A binder at this site has to cover exposed hydrophobic side chains on a helix while accommodating the polar groups scattered among them, and then reach across to a neighbouring strand and loop. The target is a stress responsive alpha-beta barrel domain-containing protein from Sphingomonadaceae, and the binder is a nanobody. Every structure and outcome here is computed, not measured.

Target: MTTTPLQAAHTAVACWKLNEDNTEAHAAELSGAIEAQIDIPGVVAVEHGPRIAAVDWEGPDKDFDYAMIVRFADLQSVRAYPSHPLHQQLIGTIFYVGDGEVRWYWLDC

Starting nanobody: QVQLQESGGGLVQPGGSLRLSCAASGSDFSRLIYGWYRQDPGKGRELVALIIPDGTTYYAGSVKGRFTISRDNAKNTVYLEMSSLKPEDTAVYYCNALDFWIPTRFPQFWGQGTQVTVSS

Computed backbone of the complex, before any changes:
């Protein structure tokens, strides 16, 4: 007996730290750059937000300040993502408002 | 492997101008993000300016309107045009390249630094 596989989707999760000089304008610029990812062909969902400070018990990783989740329709869209200008502008913005390190996780879901 | 070499630093009086250059080799120059950072002794590096492949630029608030980052893809060179220099701009300036095409981590490459001193 075989189960029908779920249709594969692809998801990127990225986490980074914010620098100490964040301003209201920097936060708005970051939110705008992240939300603009929905306009890239093949991006079907975008979520983002700060780390929950109330998650303060031992175990959870607390070595990040902000994260985003980007969902893609297919693998072709994933492969095209690095070359899109809106993605490149997001990377520039993350390094402008952050401490210069981003961790990426790519998932078949 | 990206190698970066800065030049153009020096001693200048307040209000003066300098142009820093960063010659890049060892990669596809036009596809990377480039930046200038600066550092006083005993402190961390501070972002000064970034330029991404489509030409979009970002500036630290302390230099906006006075400094301009640019790139010349034909010469594989990044520039920082500095004007209206102030004593607080005194620092070692480092060129940086960011390779965002590596999907799990974004490697960074640094030059050796060039000293800019603004003093009468």
């Amino acid at each position: 007996m075989t189960t029908t596989p779920l249709q594969a989707a692809h998801t990127a999760v990225a986490c980074w730290k914010l620098n100490e000089d964040n301003t209201e304008a920097h936060a708005a610029e970051l939110s705008g750059a992240i939300e603009a990812q929905i306009d890239i062909p093949g991006v079907v969902a975008v979520e983002h937000g700060p780390r929950i400070a109330a998650v303060d018990w031992e175990g959870p990783d607390k070595d990040f300040d902000y994260a985003m989740i980007v969902r893609f329709a297919d693998l072709q869209s994933v492969r095209a993502y690095p070359s899109h200008p809106l993605h490149q502008q997001l990377i520039g913005t993350i390094f402008y408002v952050g401490d210069g390190e981003v961790r990426w996780y790519w998932l078949d879901c | 492997q990206v190698q970066l070499q800065e030049s153009g630093g020096g001693l200048v009086q307040p209000g003066g101008s300098l142009r820093l250059s960063c010659a890049a080799s060892g990669s596809d120059f036009s596809r990377l993000i480039y930046g200038w950072y600066r550092q006083d002794p005993g402190k961390g590096r501070e972002l000064v300016a970034l330029i991404i492949p489509d030409g979009t630029t970002y500036y630290a608030g302390s230099v906006k309107g006075r400094f301009t980052i640019s790139r010349d893809n034909a010469k594989n060179t990044v520039y920082l045009e500095m004007s209206s220099l102030k004593p607080e701009d005194t620092a070692v300036y480092y060129c940086n390249a960011l390779d965002f095409w590596i999907p799990t981590r974004f490697p960074q490459f640094w030059g050796q630094g060039t000293q800019v001193t603004v003093s009468s």

Numbering runs sequentially along each chain, not by an antibody scheme. Changes are always to the binder, whose CDR2 starts out against the target helix spanning Q88 to Y96, with CDR3 extending toward the target's W104 and W106.

## Variant 1: CDR2

L50W+D54Q+Y58E replaces a leucine lying against the target's F95 and Y96, an aspartate hydrogen-bonded to its Q89, and a tyrosine that covers its G92, T93 and Y96 and bonds to Q89 and T93. With these in place, the binder is predicted to bind far worse. No reliable pose emerges. Crowding at 50 or a charge replacing the ring at 58 could be responsible.

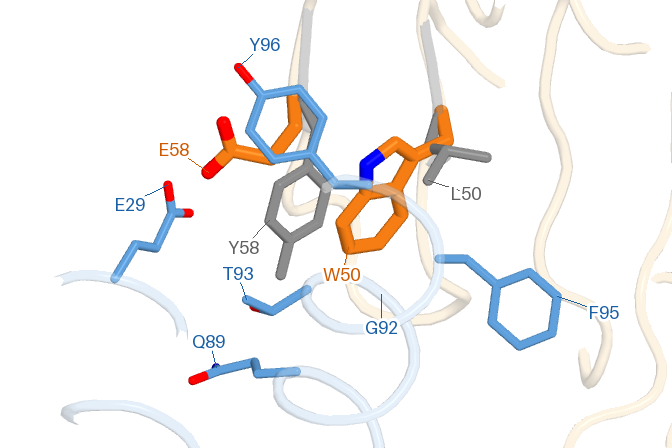
L50W and Y58E overlaid on the earlier pose near target G92, F95 and Y96, with old side chains gray, new ones orange and target residues blue. Only one of the repeated predictions is pictured each time, with dashes for its possible hydrogen bonds; a bond that most other predictions lack is treated as absent in the text.

## Variant 2: position 98

L98I alters a CDR3 leucine resting on the target's F95. Affinity will probably increase, and this becomes the best design so far. Isoleucine keeps that contact, while binder T104 pairs backbones with target W104 and binder R105 lies against target R103, despite their like charges. The branched side chain may shift the loop.

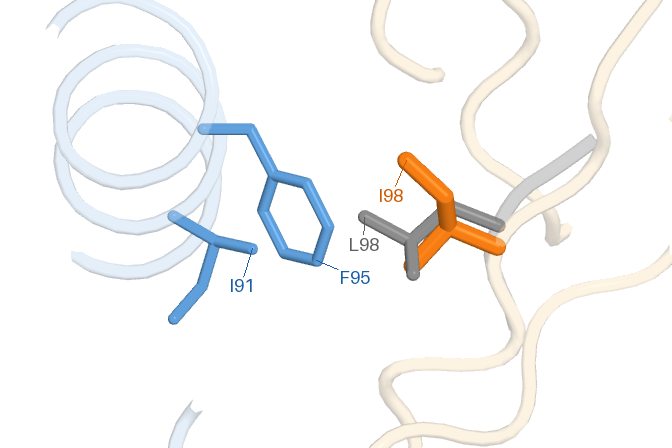
L98I beside target I91 and F95.

## Variant 3: position 50

L50R acts alone on the leucine beside the target's F95 and Y96. The predicted outcome is a large loss of binding. The complex cannot be placed with confidence, presumably because a long, charged side chain suits this hydrophobic spot poorly.

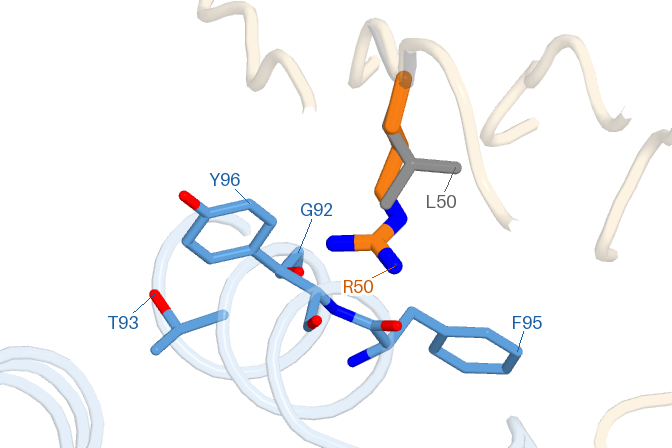
L50R overlaid on the earlier pose near target F95 and Y96.

## Variant 4: positions 59, 100 and 102

In Y59R+F100L+I102L, the old Y59 bonds through its backbone to target Y96, F100 leans on target Q88, and I102 has no settled partner. Relative to the best design so far, this is a poorer binder in the model. L100 reaches target I91 as well as Q88, but R59 only grazes Y96, L102 finds nothing, and binder F106 leaves target F95. Those losses may outweigh the gain.

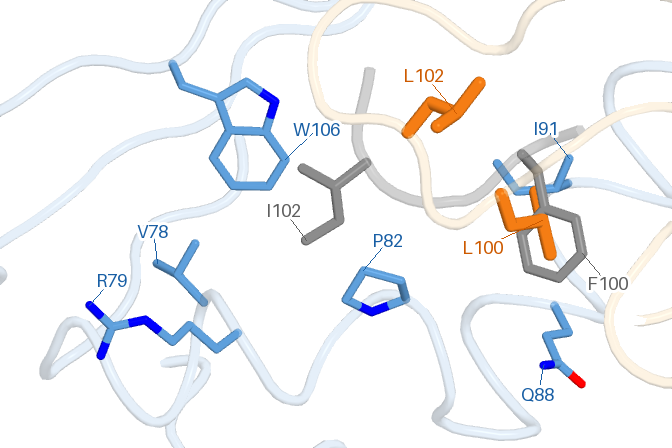
F100L and I102L near target P82, Q88, I91 and W106.

## Variant 5: positions 50, 100 and 104

L50P+F100Y+T104L changes the binder's contacts with target F95 and Y96, with Q88, and with the W104 backbone, respectively. If tested, it should come out far behind. No trustworthy pose is found. Proline could disrupt the strand carrying position 50, though the changes cannot be separated.

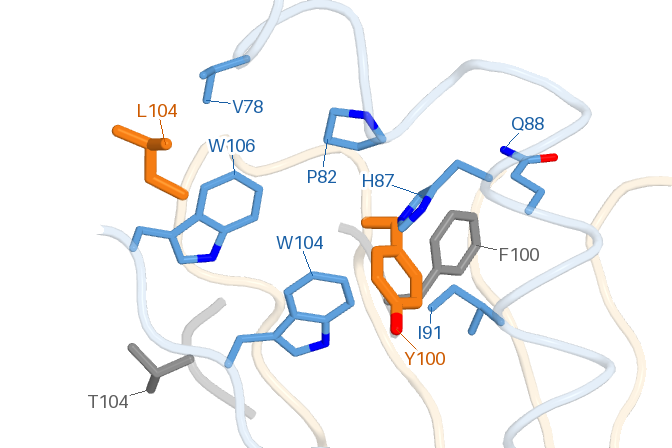
F100Y and T104L near target H87, Q88, I91 and W104.

## Variant 6: positions 58 and 103

Y58W+P103G replaces the tyrosine on the target helix and a proline that now only brushes the target's W104 and W106. The target is predicted to be engaged better, and both changes are kept. W58 still covers target G92, T93 and Y96, exchanging the bond to Q89 for one to E29, probably through its indole NH. G103 remains marginal but may free the loop. Binder F100 gains target P82, while Y59 loses its backbone bond and W101 leaves target S83.

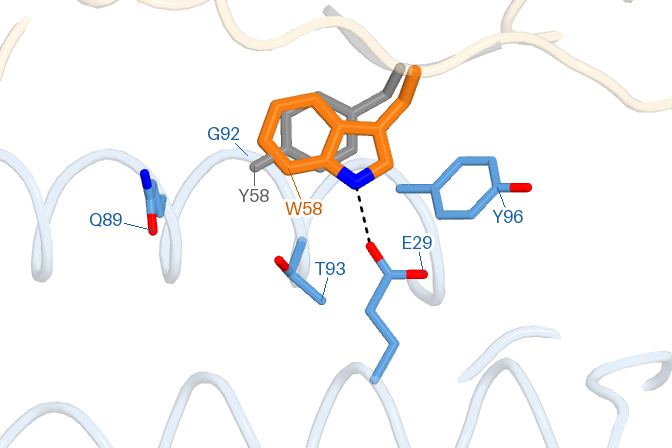
Y58W among target E29, G92, T93 and Y96.

## Variant 7: positions 33, 100 and 102

I33F+F100Y+I102P involves a CDR1 isoleucine touching target I91, a phenylalanine against target P82, S83 and Q88, and the idle I102. With these in place, the binder is expected to bind better, and all are carried forward. F33 spans target Q88 and I91, Y100 meets I91 and hydrogen-bonds to H87, and P102 nestles against P82, W104 and W106. Binder Y59 regains its bond, although the pairing with target W104 and the contact with target R103 disappear. Broader ring packing plausibly drives the gain.

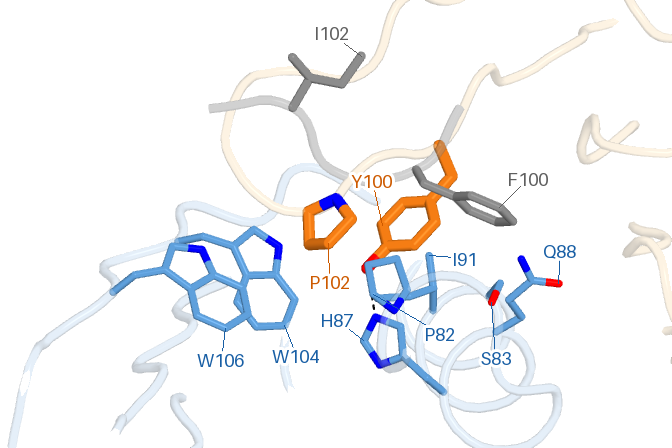
F100Y and I102P near target P82, H87, I91, W104 and W106.

## Variant 8: positions 98 and 105

I98L+R105K restores leucine beside target F95 and replaces an arginine salt-bridged to target E101. Affinity will probably rise, making this the best design so far. L98 stays on F95, and K105 lies against E101 without the salt bridge. Binder F33 adds target F95, Y100 adds P82, and F106 pairs backbones with target G100. The benefit seems to lie in how the loop settles.

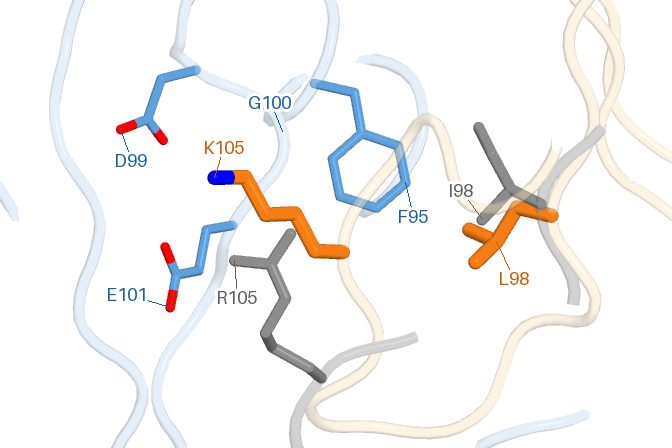
R105K and I98L near target F95 and E101, with the old binder overlaid on the new pose.

## Variant 9: positions 98 and 101

L98P+W101L changes the residues resting on target F95 and P82, respectively. The computed outcome is a large loss of binding. P98 still touches F95, but L101 has no lasting partner, and the contacts with target E101 and G100 vanish. Proline may distort the loop's base, and leucine may be too short.

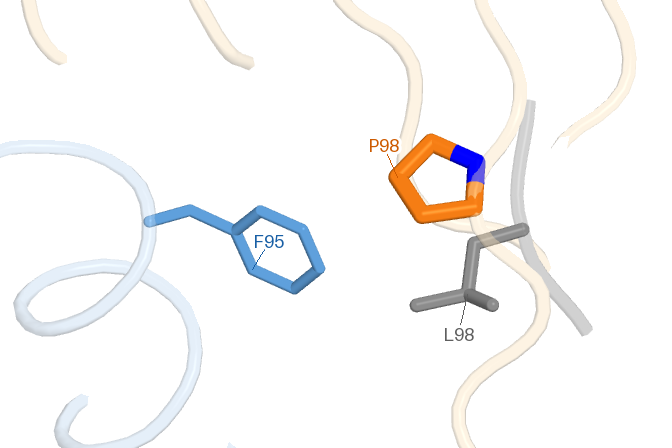
L98P beside target F95.

## Variant 10: positions 102 and 103

P102A+G103S removes the proline against target P82, W104 and W106, and the glycine skimming target V102 and W104. This makes a much poorer binder in the model. Neither new residue holds a contact. Binder F106 finds target V102 but loses its backbone bond, while F33 leaves target F95 and K105 leaves target E101. The proline-glycine pair probably shapes a turn that positions its neighbours.

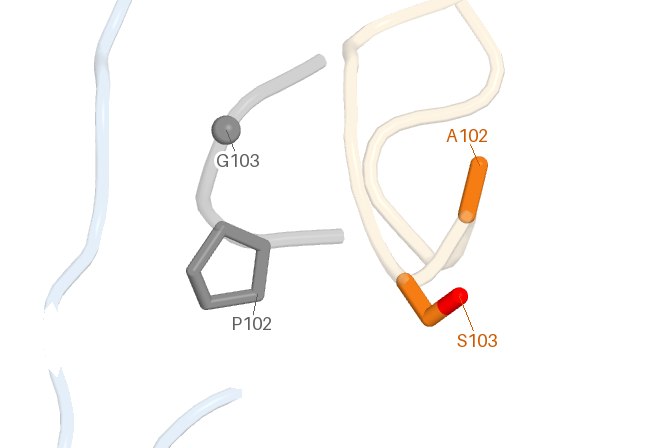
P102A and G103S, with the old binder overlaid on the new pose and no target residue near enough to draw.

## Variant 11: positions 33 and 103

F33L+G103R replaces the ring spanning target Q88, I91 and F95, along with that same glycine. If tested, it should fall far behind. L33 hardly reaches Q88 and I91, and R103 remains peripheral. Contacts with target G100 and E101 go, as does binder Y100's with P82. Shorter reach at 33 and a less pliable turn are both plausible causes.

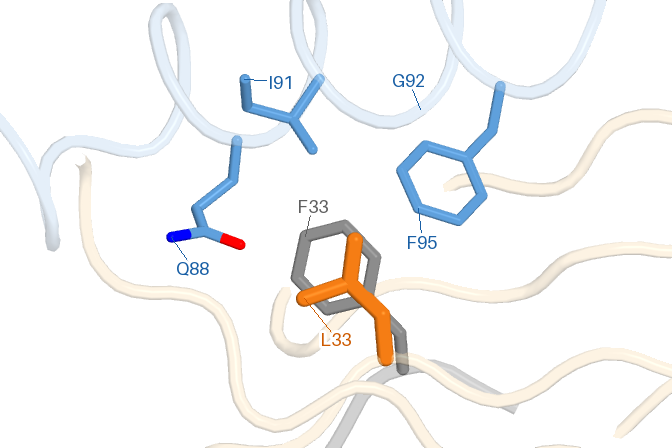
F33L near target Q88, I91 and F95.

## Variant 12: positions 58 and 100

W58Y+Y100F alters the rings hydrogen-bonded to target E29 and H87, respectively. The target is predicted to be engaged far less well. Y58 bonds to the target's Q89 backbone instead, and F100, lacking a hydroxyl, shifts to target I91 and F95. Binder P102 loses both target tryptophans, suggesting that the lost bonds help to orient the binder.

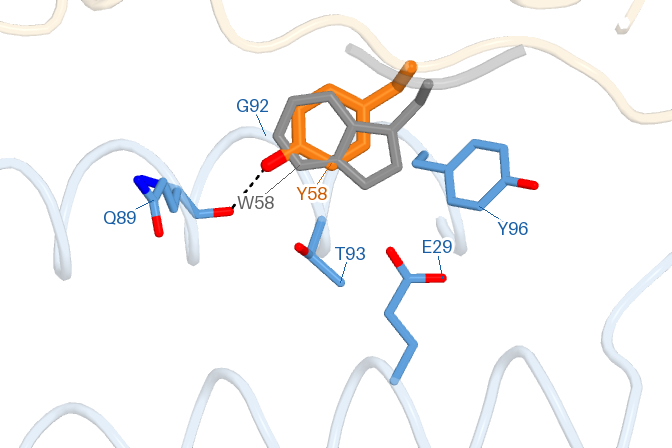
W58Y among target E29, Q89, T93 and Y96.

## Variant 13: positions 33 and 103 again

F33K+G103A changes the ring over target I91 and F95 and the glycine near target W104. With these in place, the binder is expected to bind far worse. No convincing pose results. Burying lysine against hydrophobic residues is likely costly, and alanine may strain the turn.

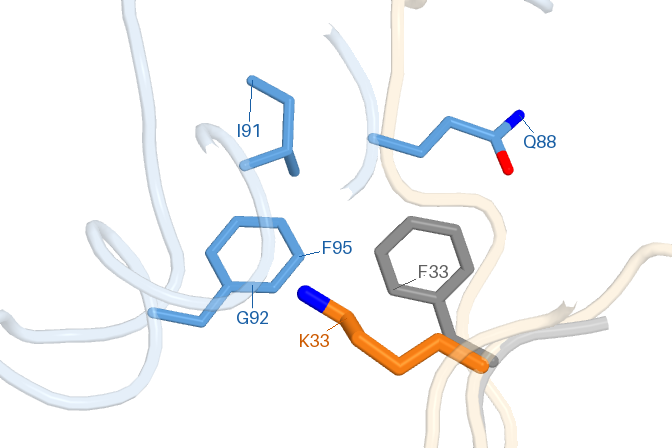
F33K overlaid on the earlier pose near target Q88, I91 and F95.

## Variant 14: positions 33 and 58

F33I+W58Y returns to the starting residues at two helix contacts, one over target Q88, I91 and F95, the other reaching target E29. Affinity will probably drop sharply. I33 touches only I91, and Y58 bonds to target Q89 and T93. Binder L50 returns to target F95 and Y96, but Y100 trades its H87 bond for one to Q88, and P102 leaves target W104. The smaller side chains apparently seat the binder differently.

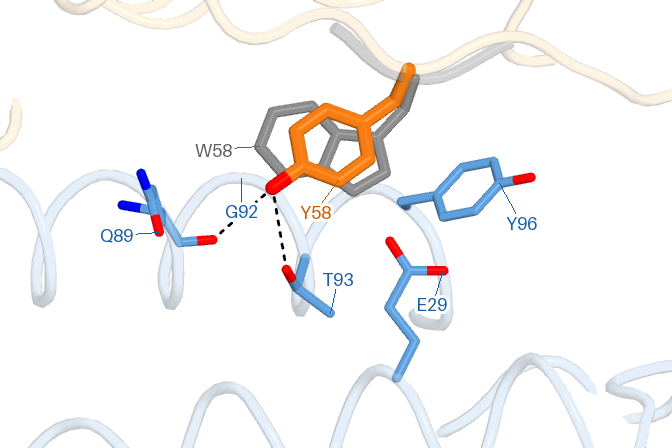
W58Y near target E29, Q89, G92, T93 and Y96.

## Variant 15: position 98 again

L98I is tried again on the leucine against target F95, now with different neighbours. The predicted outcome is a loss of binding. I98 keeps F95, but binder K105 and F106 lose target E101 and G100. The same change helped earlier, so the preference seems to depend on the surrounding loop.

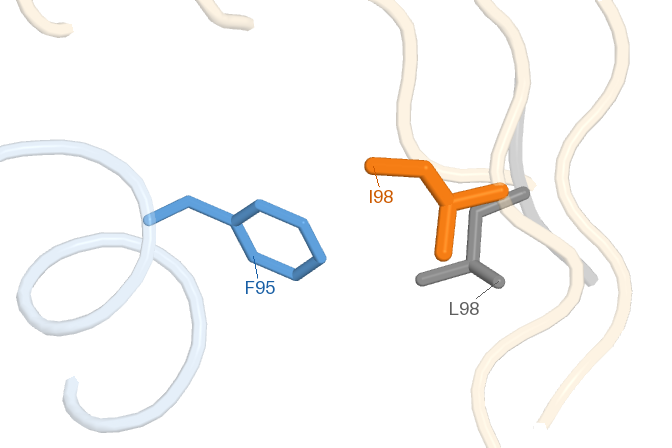
L98I beside target F95.

## Variant 16: positions 58 and 105

W58R+K105R replaces the indole on the target helix and the lysine against target E101. Relative to the best design so far, the modelled binder is much poorer. R58 forms a salt bridge with target E29 and bonds to T93, but no longer covers Q89 or G92. R105 has no stable partner, and binder F33 and F106 both leave target F95. The charge pair seemingly cannot repay the lost packing.

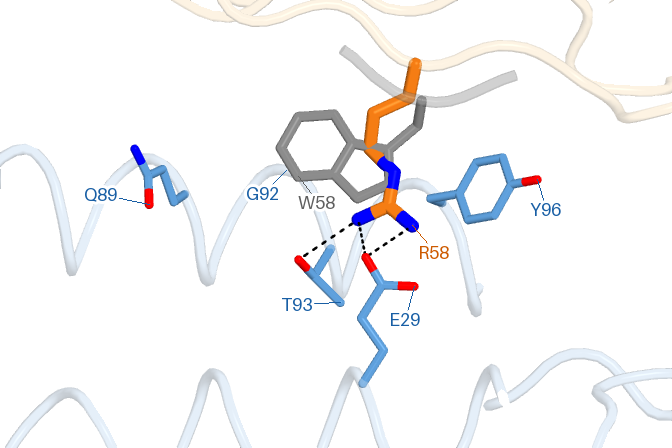
W58R near target E29, T93 and Y96.

## Variant 17: positions 33 and 58 again

F33I+W58F shrinks the side chains reaching target F95 and E29, respectively. If tested, it should finish far behind. I33 again meets only I91, while F58 covers target G92, T93 and Y96 but cannot bond to E29. Binder Y100 loses target P82 and its H87 bond, and K105 loses target E101. Either change could be unseating the binder.

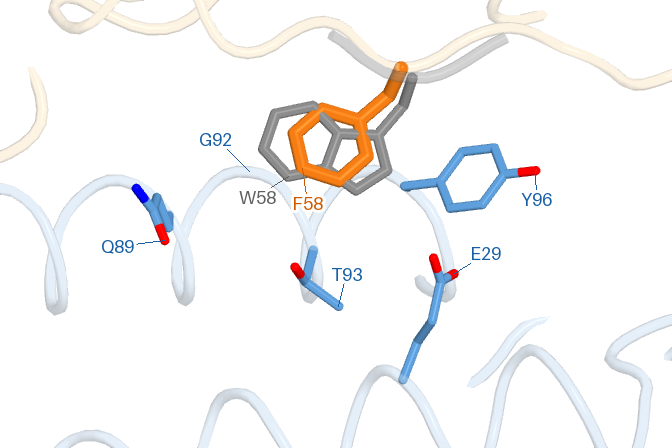
W58F among target E29, G92, T93 and Y96.

## What the target wants

The best design overall is variant 8, carrying I33F+Y58W+F100Y+I102P+P103G+R105K relative to the start. It has a confidently modelled interface and is predicted to bind far better than the starting nanobody.

Final nanobody: QVQLQESGGGLVQPGGSLRLSCAASGSDFSRLFYGWYRQDPGKGRELVALIIPDGTTWYAGSVKGRFTISRDNAKNTVYLEMSSLKPEDTAVYYCNALDYWPGTKFPQFWGQGTQVTVSS

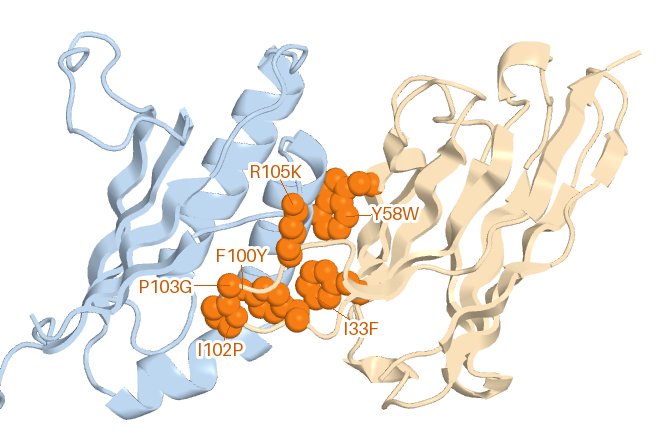
The final complex, with the target pale blue, the binder pale orange and side chains that differ from the start as orange spheres.

The predictions favor broad rings on the target helix: binder F33 over target Q88, I91 and F95, W58 over G92, T93 and Y96 with a bond to E29, and Y100 against I91 with a bond to H87. In CDR3 they favor W101 on target P82, a P102-G103 turn against the target's tryptophans, and, in this loop, L98 on target F95. Binder K105 and F106 hold the edge at target E101 and G100, while L47, L50, I52, D54 and Y59 complete the helix contact. Most of these preferences come from combined changes, so individual credit is uncertain.

The predictions argue against charge at binder positions 33, 50 and 58, against replacing leucine at 50, against smaller side chains at 33 and 58, and against disturbing the proline-glycine turn. They favor continuous packing with well-placed hydrogen bonds over a salt bridge gained at the expense of that packing.